Improving a minibinder against an MPN domain-containing protein

The target is an MPN domain-containing protein from Gammaproteobacteria.

Target sequence: MAKERCAIPRHLVNQILHSAQASPGLEVCGLIGADGGGRMRCYPVPNVADRPECRFLLDPKGQIEAMRTMRERGEELFAIFHSHPTAPAVPSSVDLEFAAYPEALHLIVSLNTKGVLELRGFRIGPASALSEVELLLAPE

Starting binder sequence: DDERERIRRSLEKIKRKVKREVKRSKGNPSKRKKAKIVLNHFEVLLEALEEGEDDPADIPKIMKEIVRSEGAEAFLAFLKQ

The predicted pose of the binder on its target:
């Protein structure tokens, strides 16, 4: 079976990293929309989890608003992203248990790297089936 | 429409169950706090359904993410019905 690969624009990676570095002790999160022309857009959403240092919950109002904006712009949900202040860039057991968007790419950035940014992408399917997607950095 | 009303009824039913659990959990502050957080988020979802700002198919998905994030395993039975 061929390994899935996905091109990610550099400006998108920069936006995700910027969001994570602005709140380095907390998980940040948001959505990525993509249109039919290959244009991708970052929609940061406030993390309203009870313990935001180690969990994330997209603010439900913010998530609804972002998805509405995507529909108005002719975009579809492409990815959900969040950050790990101290954990590696892999899904936690909690992330795997209740993944509600099996067709979306899950992007995770870890700030707990020794000077090296770690951004990884996953599909999380039924019964917590996990597969990693190779991310390829595209020119801007 | 029929999908929105079905989802609304499901949310209201779950909300009533969570409210009863808040009342029963006076001796467990952690469980009570999680239940109140869930109630607040469900009110946001009900407002969105009434205002029509959403795709109603998104609401059950957001409900699952709320339970996942808050670690409210005691409420999983409410969502599996």
């Amino acid at each position: 079976m061929a390994k899935e690969r996905c091109a990610i624009p550099r400006h998108l990676v920069n936006q995700i990293l910027h969001s994570a570095q602005a709140s380095p002790g907390l998980e940040v999160c948001g959505l990525i929309g993509a249109d039919g022309g290959g244009r991708m857009r970052c929609y940061p959403v406030p993390n309203v989890a009870d313990r935001p240092e180690c969990r994330f919950l997209l603010d439900p109002k913010g998530q609804i608003e972002a998805m509405r904006t995507m529909r108005e712009r002719g975009e579809e949900l492409f990815a959900i992203f969040h950050s790990h202040p101290t954990a590696p860039a892999v899904p936690s057991s909690v992330d795997l248990e209740f993944a509600a968007y099996p067709e979306a790419l899950h992007l995770i950035v870890s700030l707990n790297t020794k000077g090296v940014l770690e951004l990884r992408g996953f599909r999380i399917g039924p019964a917590s089936a996990l597969s990693e997607v190779e991310l390829l950095l595209a020119p801007e | 429409d029929d999908e929105r009303e079905r989802i609304r009824r499901s949310l209201e039913k779950i909300k009533r169950k969570v409210k009863r659990e808040v009342k029963r959990s006076k001796g467990n502050p952690s469980k009570r706090k999680k239940a109140k957080i869930v109630l607040n988020h469900f009110e946001v979802l009900l407002e969105a359904l009434e205002e029509g700002e959403d795709d109603p198919a998104d609401i059950p998905k957001i409900m699952k993410e709320i339970v996942r994030s808050e670690g409210a395993e005691a409420f999983l039975a409410f969502l599996k019905q």

All structures and outcomes described here are computed predictions, and none has been measured in an experiment.

1. V38L and E65I are made in the starting binder, the first reference. Val38 in helix 2 has no stable target contact, while Glu65 in helix 3 rests on target Ala100 and hydrogen-bonds to its backbone. The variant scores above the reference and replaces it. The binder shifts, and Ile65 packs against target Leu58, Gln63, Ile80 and Tyr101, while Leu38 stays out of contact. Trading an acid for a hydrophobic group in these largely nonpolar surroundings may help, although neither substitution is tested alone.

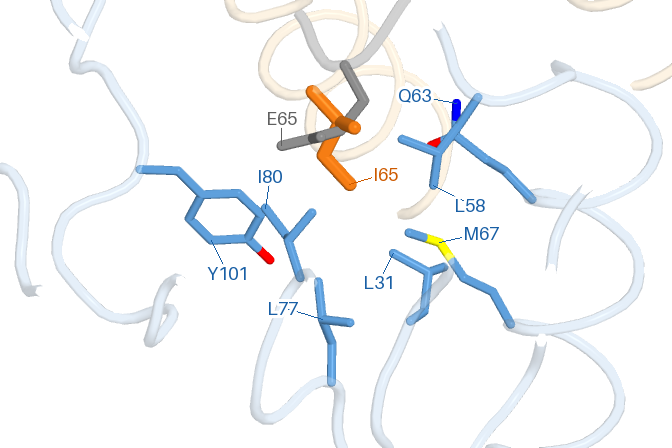
E65I near target Leu58, Gln63, Ile80 and Tyr101, with the old binder laid onto the new pose, the old side chain gray, the new one orange and target residues blue. Dashes in these pictures mark polar contacts in a single prediction; the text goes by what most predictions agree on, which may be fewer bonds.

2. I62K replaces a helix 3 isoleucine that lies against target Gln63, Ile64 and Met67. It is predicted to be severely damaging. No reliable binding pose emerges, probably because a charged amine is costly to bury against this part of the target helix.

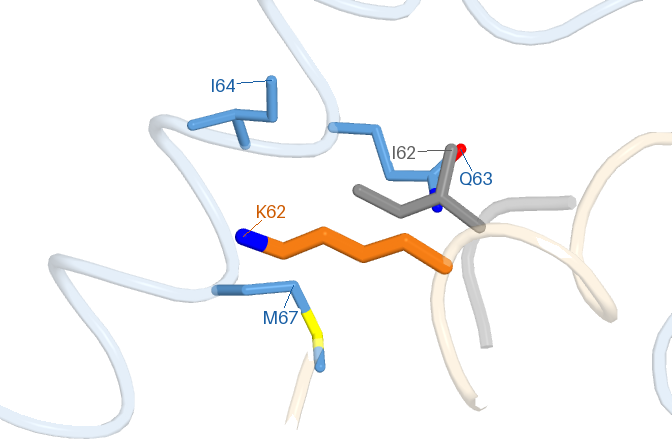
I62K beside target Gln63, Ile64 and Met67.

3. D58E lengthens a helix 3 acid that touches target Met67 and forms a salt bridge with Arg71. The substitution is predicted to be advantageous and is carried forward. In a shifted pose, Glu58 stays on target Met67 and hydrogen-bonds to Tyr101, while binder Asp54 takes over the salt bridge. The extra methylene seems to let the acid reach a new partner.

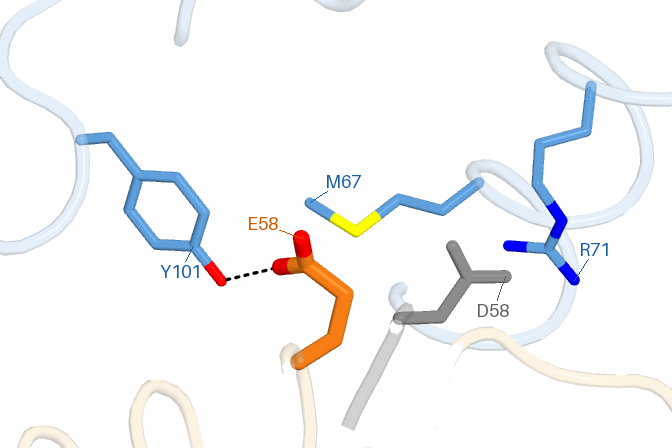
D58E with target Met67, Arg71 and Tyr101.

4. D55L, R68K and S69Y come together. The binder's loop residue Asp55 rests on target Arg71; in helix 3, Arg68 forms a salt bridge with target Glu97, and Ser69 grazes target Phe56 and Leu57. This variant scores far below the reference and cannot be placed confidently on the target. Losing an acid beside Arg71 may contribute, but the three effects cannot be separated here.

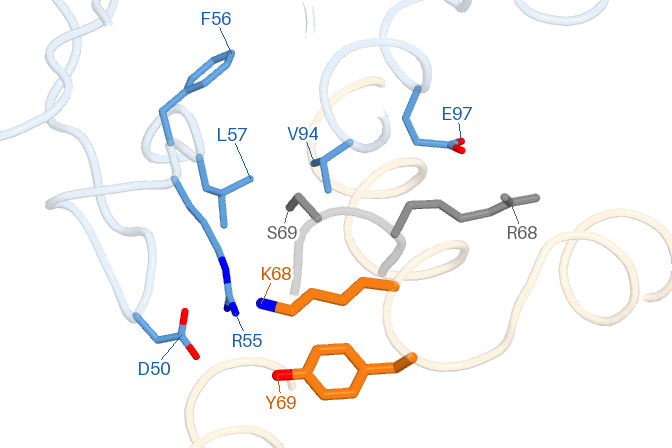
S69Y and R68K, laid onto the earlier pose, near target Phe56, Leu57 and Glu97.

5. E70F replaces a helix 3 glutamate that sits close to another negative charge, target Asp50. Scoring above the reference, the variant takes its place. Phe70 makes only light contact with target Leu57, against which binder Ser69 now settles. Relief of charge repulsion may matter here, along with modest nonpolar contact.

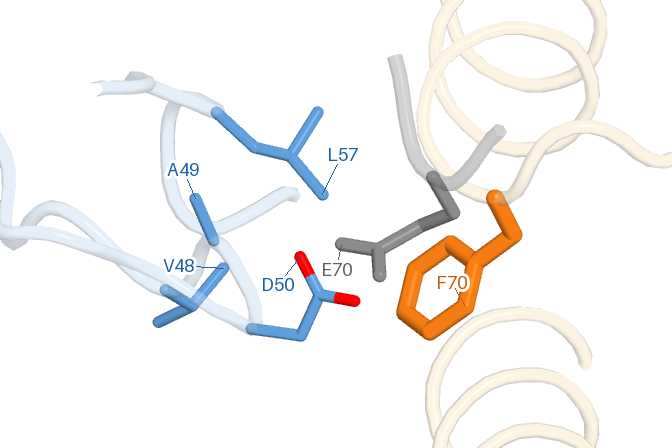
E70F near target Val48, Ala49, Asp50 and Leu57.

6. V44T, S69Y and A72F span three binder helices. Val44 touches target Pro60 and Lys61, Ser69 touches target Leu57 and makes a backbone hydrogen bond to Arg55, and Ala72 has no lasting contact. The combination is predicted to be advantageous and becomes the reference. Tyr69 spreads over target Ala49, Asp50, Arg55 and Leu57, hydrogen-bonding to the backbone and side chain of Asp50. Thr44 keeps target Lys61, and Phe72 finds no partner. Tyrosine's ring and hydroxyl plausibly suit these partly polar loops, though its contribution is not isolated.

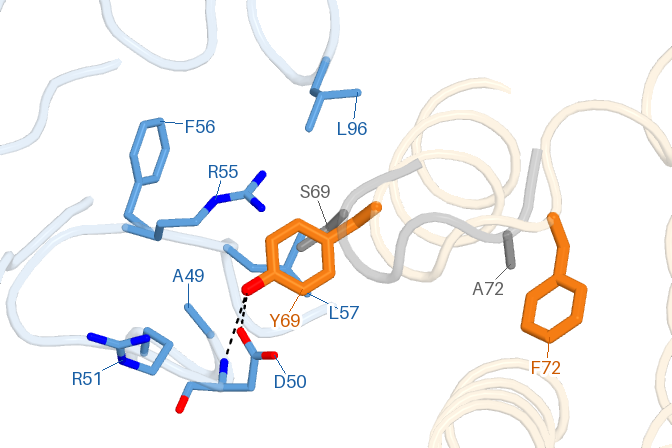
S69Y and A72F with target Ala49, Asp50, Arg55 and Leu57.

7. I65R changes the binder isoleucine that now lies against target Glu97, Ala100 and Tyr101. It is predicted to be tolerated, scoring about level with the reference, which keeps Ile65. Arg65 runs along target Leu57 and Leu96, forms a salt bridge with Glu97, and hydrogen-bonds to Gln63 and the Leu58 backbone. These interactions may just repay the cost of taking a charge out of water.

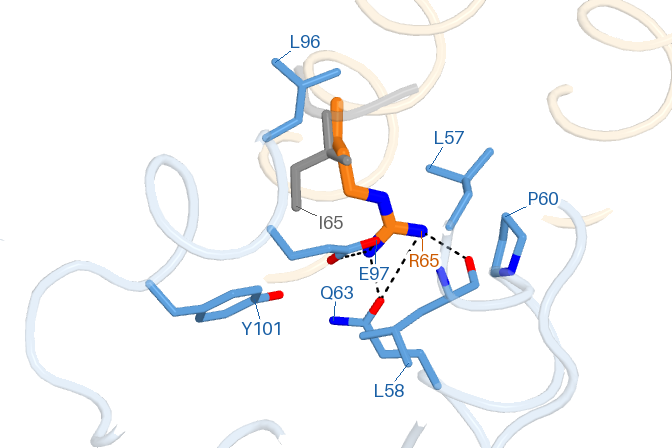
I65R among target Leu57, Leu58, Gln63, Leu96 and Glu97.

8. K61E reverses the charge of a helix 3 lysine lying against target Tyr101. The result scores far below the reference, with no dependable pose. Glutamate is shorter and may be a poor replacement for lysine's long hydrocarbon stem and positive tip beside an aromatic ring.

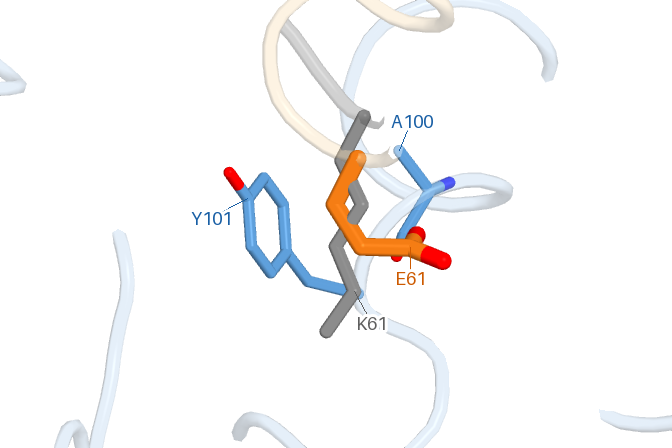
K61E, laid onto the earlier pose, beside target Ala100 and Tyr101.

9. K64R and I66S alter binder Lys64, which has no consistent contact, and Ile66, which sits on target Leu57. The pair is predicted to be highly damaging. The binder moves: Arg64 meets target Ala100 and Tyr101 and forms a salt bridge with Glu103, while Ser66 hydrogen-bonds to target Gln63. The new polar contacts apparently cannot make up for losing the packing on Leu57 and the bond from binder Glu58 to Tyr101.

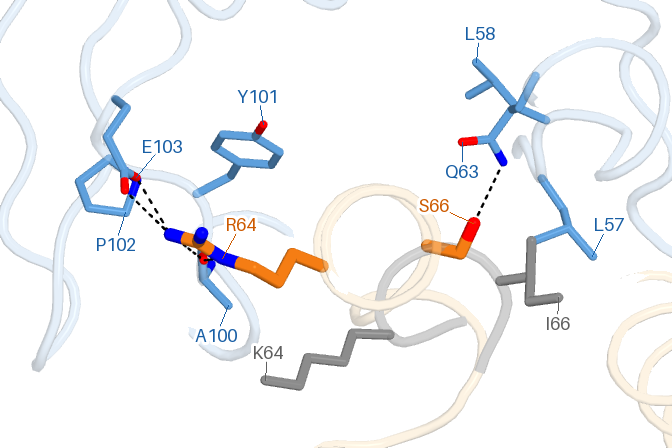
I66S and K64R near target Leu57, Gln63, Tyr101 and Glu103, with the old binder laid onto the new pose.

10. D55L and R68K return on a reference that already carries Tyr69. Binder Asp55 touches target Arg71, and binder Arg68 now touches target Leu96. The variant scores far below the reference and has no reliable pose. This pair could therefore account for the outcome of variant 4 without implicating the tyrosine, though which member matters more is unresolved.

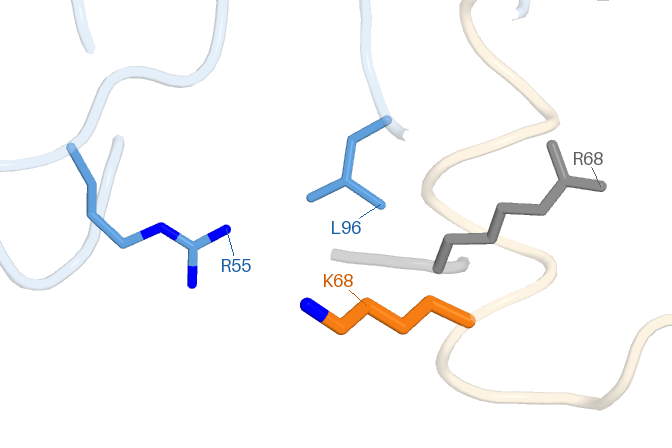
R68K, laid onto the earlier pose, near target Arg55 and Leu96.

11. K61S and I62V shorten neighbouring binder residues: Lys61, on target Tyr101, and Ile62, on target Pro60, Gln63 and Ile64. Together they are predicted to be very damaging. Ser61 no longer reaches the target, Val62 loses Ile64, and binder Glu58 trades its bond to Tyr101 for a salt bridge with target Arg71. Thinner packing at the centre of the interface is a likely cause.

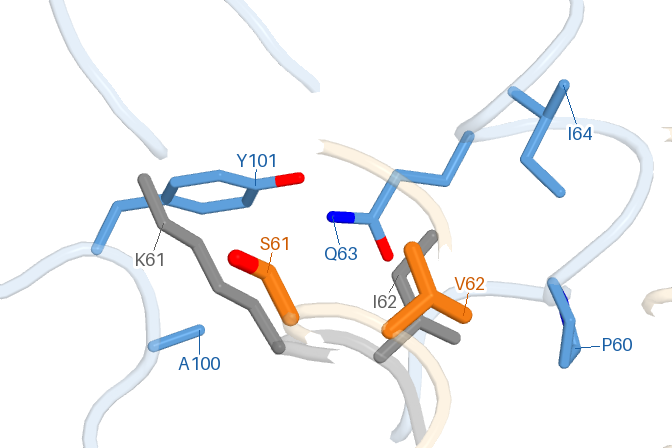
I62V and K61S with target Pro60, Gln63, Ile64 and Tyr101.

12. E53L, K61T and V67M are combined. The binder's loop residue Glu53 forms a salt bridge with target Arg71, Lys61 contacts target Tyr101, and Val67 has no regular partner. The variant scores below the reference. Leu53 only brushes target Arg68 and Arg71, Thr61 retains Tyr101, and binder Met67 adds no contact. Loss of the salt bridge, or of binder Glu58's hydrogen bond to Tyr101, may outweigh the contacts gained elsewhere.

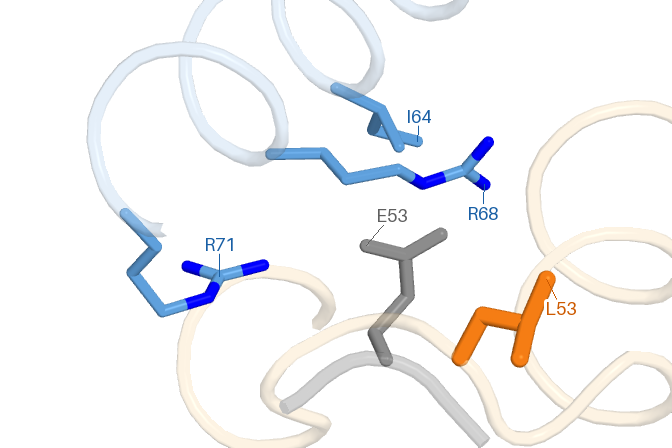
E53L near target Ile64, Arg68 and Arg71.

13. D55E adds a methylene to the binder loop aspartate resting on target Arg71. Although it preserves the charge, it is predicted to be severely damaging, leaving no confident placement. The contacts do not explain this; perhaps the loop's shape depends on aspartate.

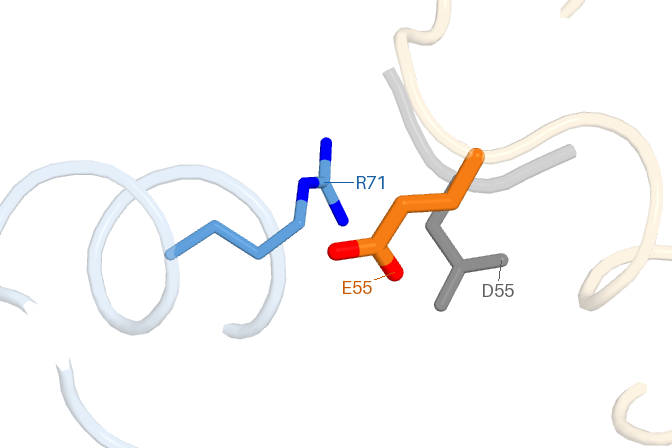
D55E, laid onto the earlier pose, beside target Arg71.

14. L45R replaces a helix 2 leucine that just reaches target Pro60 and Ile64. It scores far below the reference, and no trustworthy pose is found. Arginine may crowd a nonpolar space or disturb the packing of the binder's own helices.

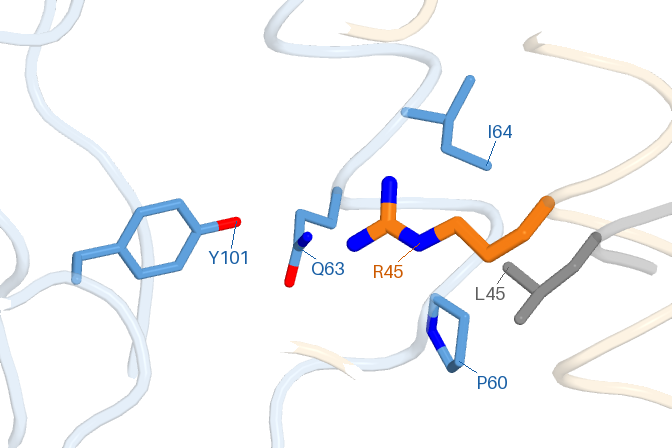
L45R with target Pro60, Gln63, Ile64 and Tyr101.

15. D54A and K61T change binder Asp54, in glancing contact with target Arg71, and Lys61, on target Tyr101. The pair is predicted to be damaging. Ala54 meets target Ile64 and Thr61 keeps Tyr101, but binder Asp55 leaves Arg71 and binder Glu58 loses its bond to Tyr101. That bond also disappears in variant 12, suggesting that Lys61 helps position Glu58, though K61T is never tested alone.

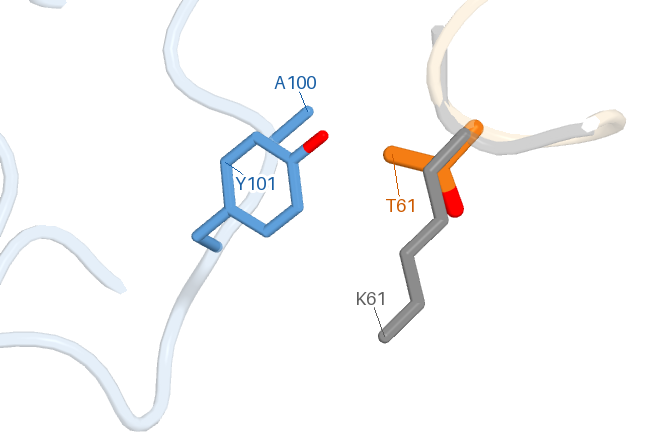
K61T beside target Ala100 and Tyr101.

16. E58K reverses the charge of the binder glutamate that touches target Met67 and hydrogen-bonds to Tyr101. The variant scores far below the reference. Lys58 still reaches Met67 but brings a positive charge close to target Arg71. Repulsion probably loosens the neighbouring packing, since binder Lys61 loses Tyr101 and binder Ile62 loses target Ile64.

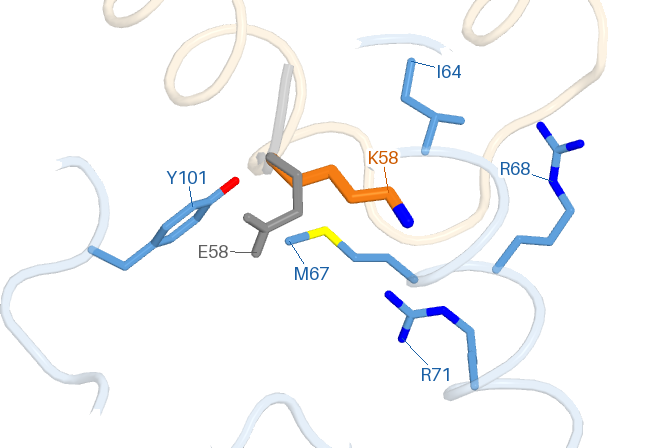
E58K among target Ile64, Met67, Arg71 and Tyr101.

17. F70L swaps the binder phenylalanine, now seated against target Leu57, for a smaller hydrophobic residue. It scores below the reference. Leu70 holds no stable contact, which suggests that the ring's reach contributes something beyond removing the original acid.

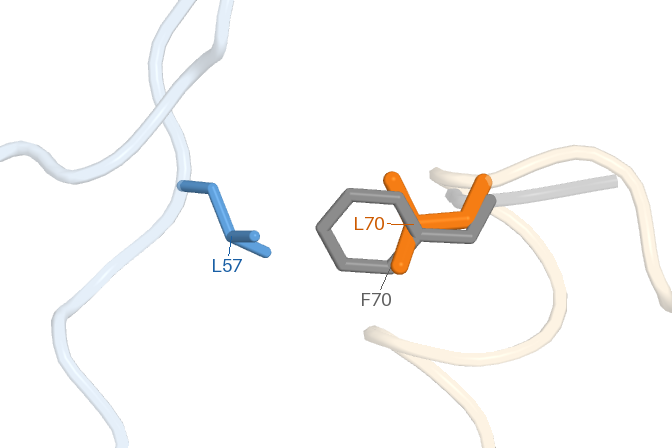
F70L beside target Leu57.

18. K61H puts an imidazole ring in place of the binder lysine on target Tyr101. The substitution is predicted to be strongly damaging and yields no reliable pose. Shorter, stiffer and mostly uncharged, histidine presumably cannot lie along the tyrosine as lysine does.

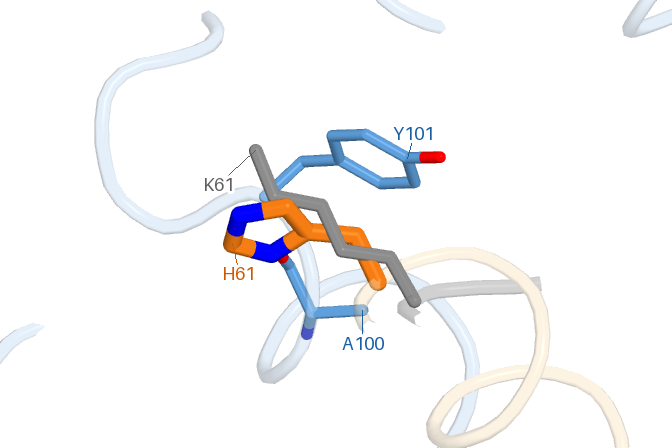
K61H, laid onto the earlier pose, near target Ala100 and Tyr101.

The best design is variant 6, which carries V38L, V44T, D58E, E65I, S69Y, E70F and A72F. It scores far above the starting binder, and its interface is predicted with confidence.

Final binder sequence: DDERERIRRSLEKIKRKVKREVKRSKGNPSKRKKAKILLNHFETLLEALEEGEDDPAEIPKIMKIIVRYFGFEAFLAFLKQ

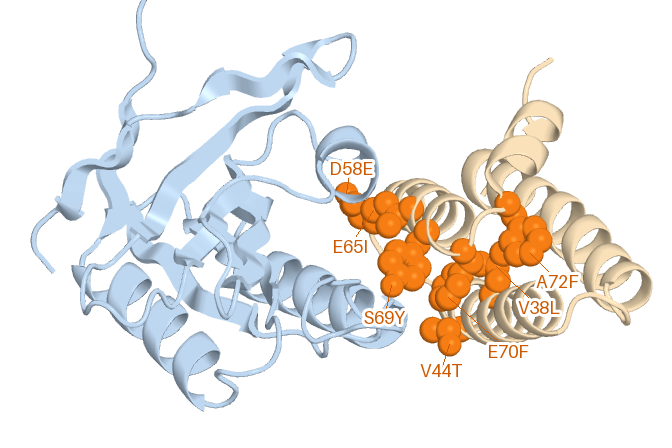
The final complex, with the target pale blue, the binder pale orange and side chains that differ from the start as orange spheres.

Against this target, the predictions favor an interface carried by binder helix 3. At its centre they prefer Ile62 against target Pro60, Gln63 and Ile64, with binder Glu58 and Lys61 both meeting target Tyr101. Position 65 accepts either isoleucine or arginine. Further along, they favor hydrophobic Ile66 and aromatic Phe70 on target Leu57, and Tyr69 hydrogen-bonding to target Asp50, although the evidence for positions 66 and 69 comes from combined substitutions. They also favor keeping the binder's acidic loop beside target Arg71, especially aspartate at position 55.

The predictions disfavor positive charge at binder positions 45, 58 and 62, an acid or a smaller hydrophobic residue at 70, and every variant tried that replaces Lys61. Variants that give up existing packing for new polar contacts show no predicted gain on that account alone.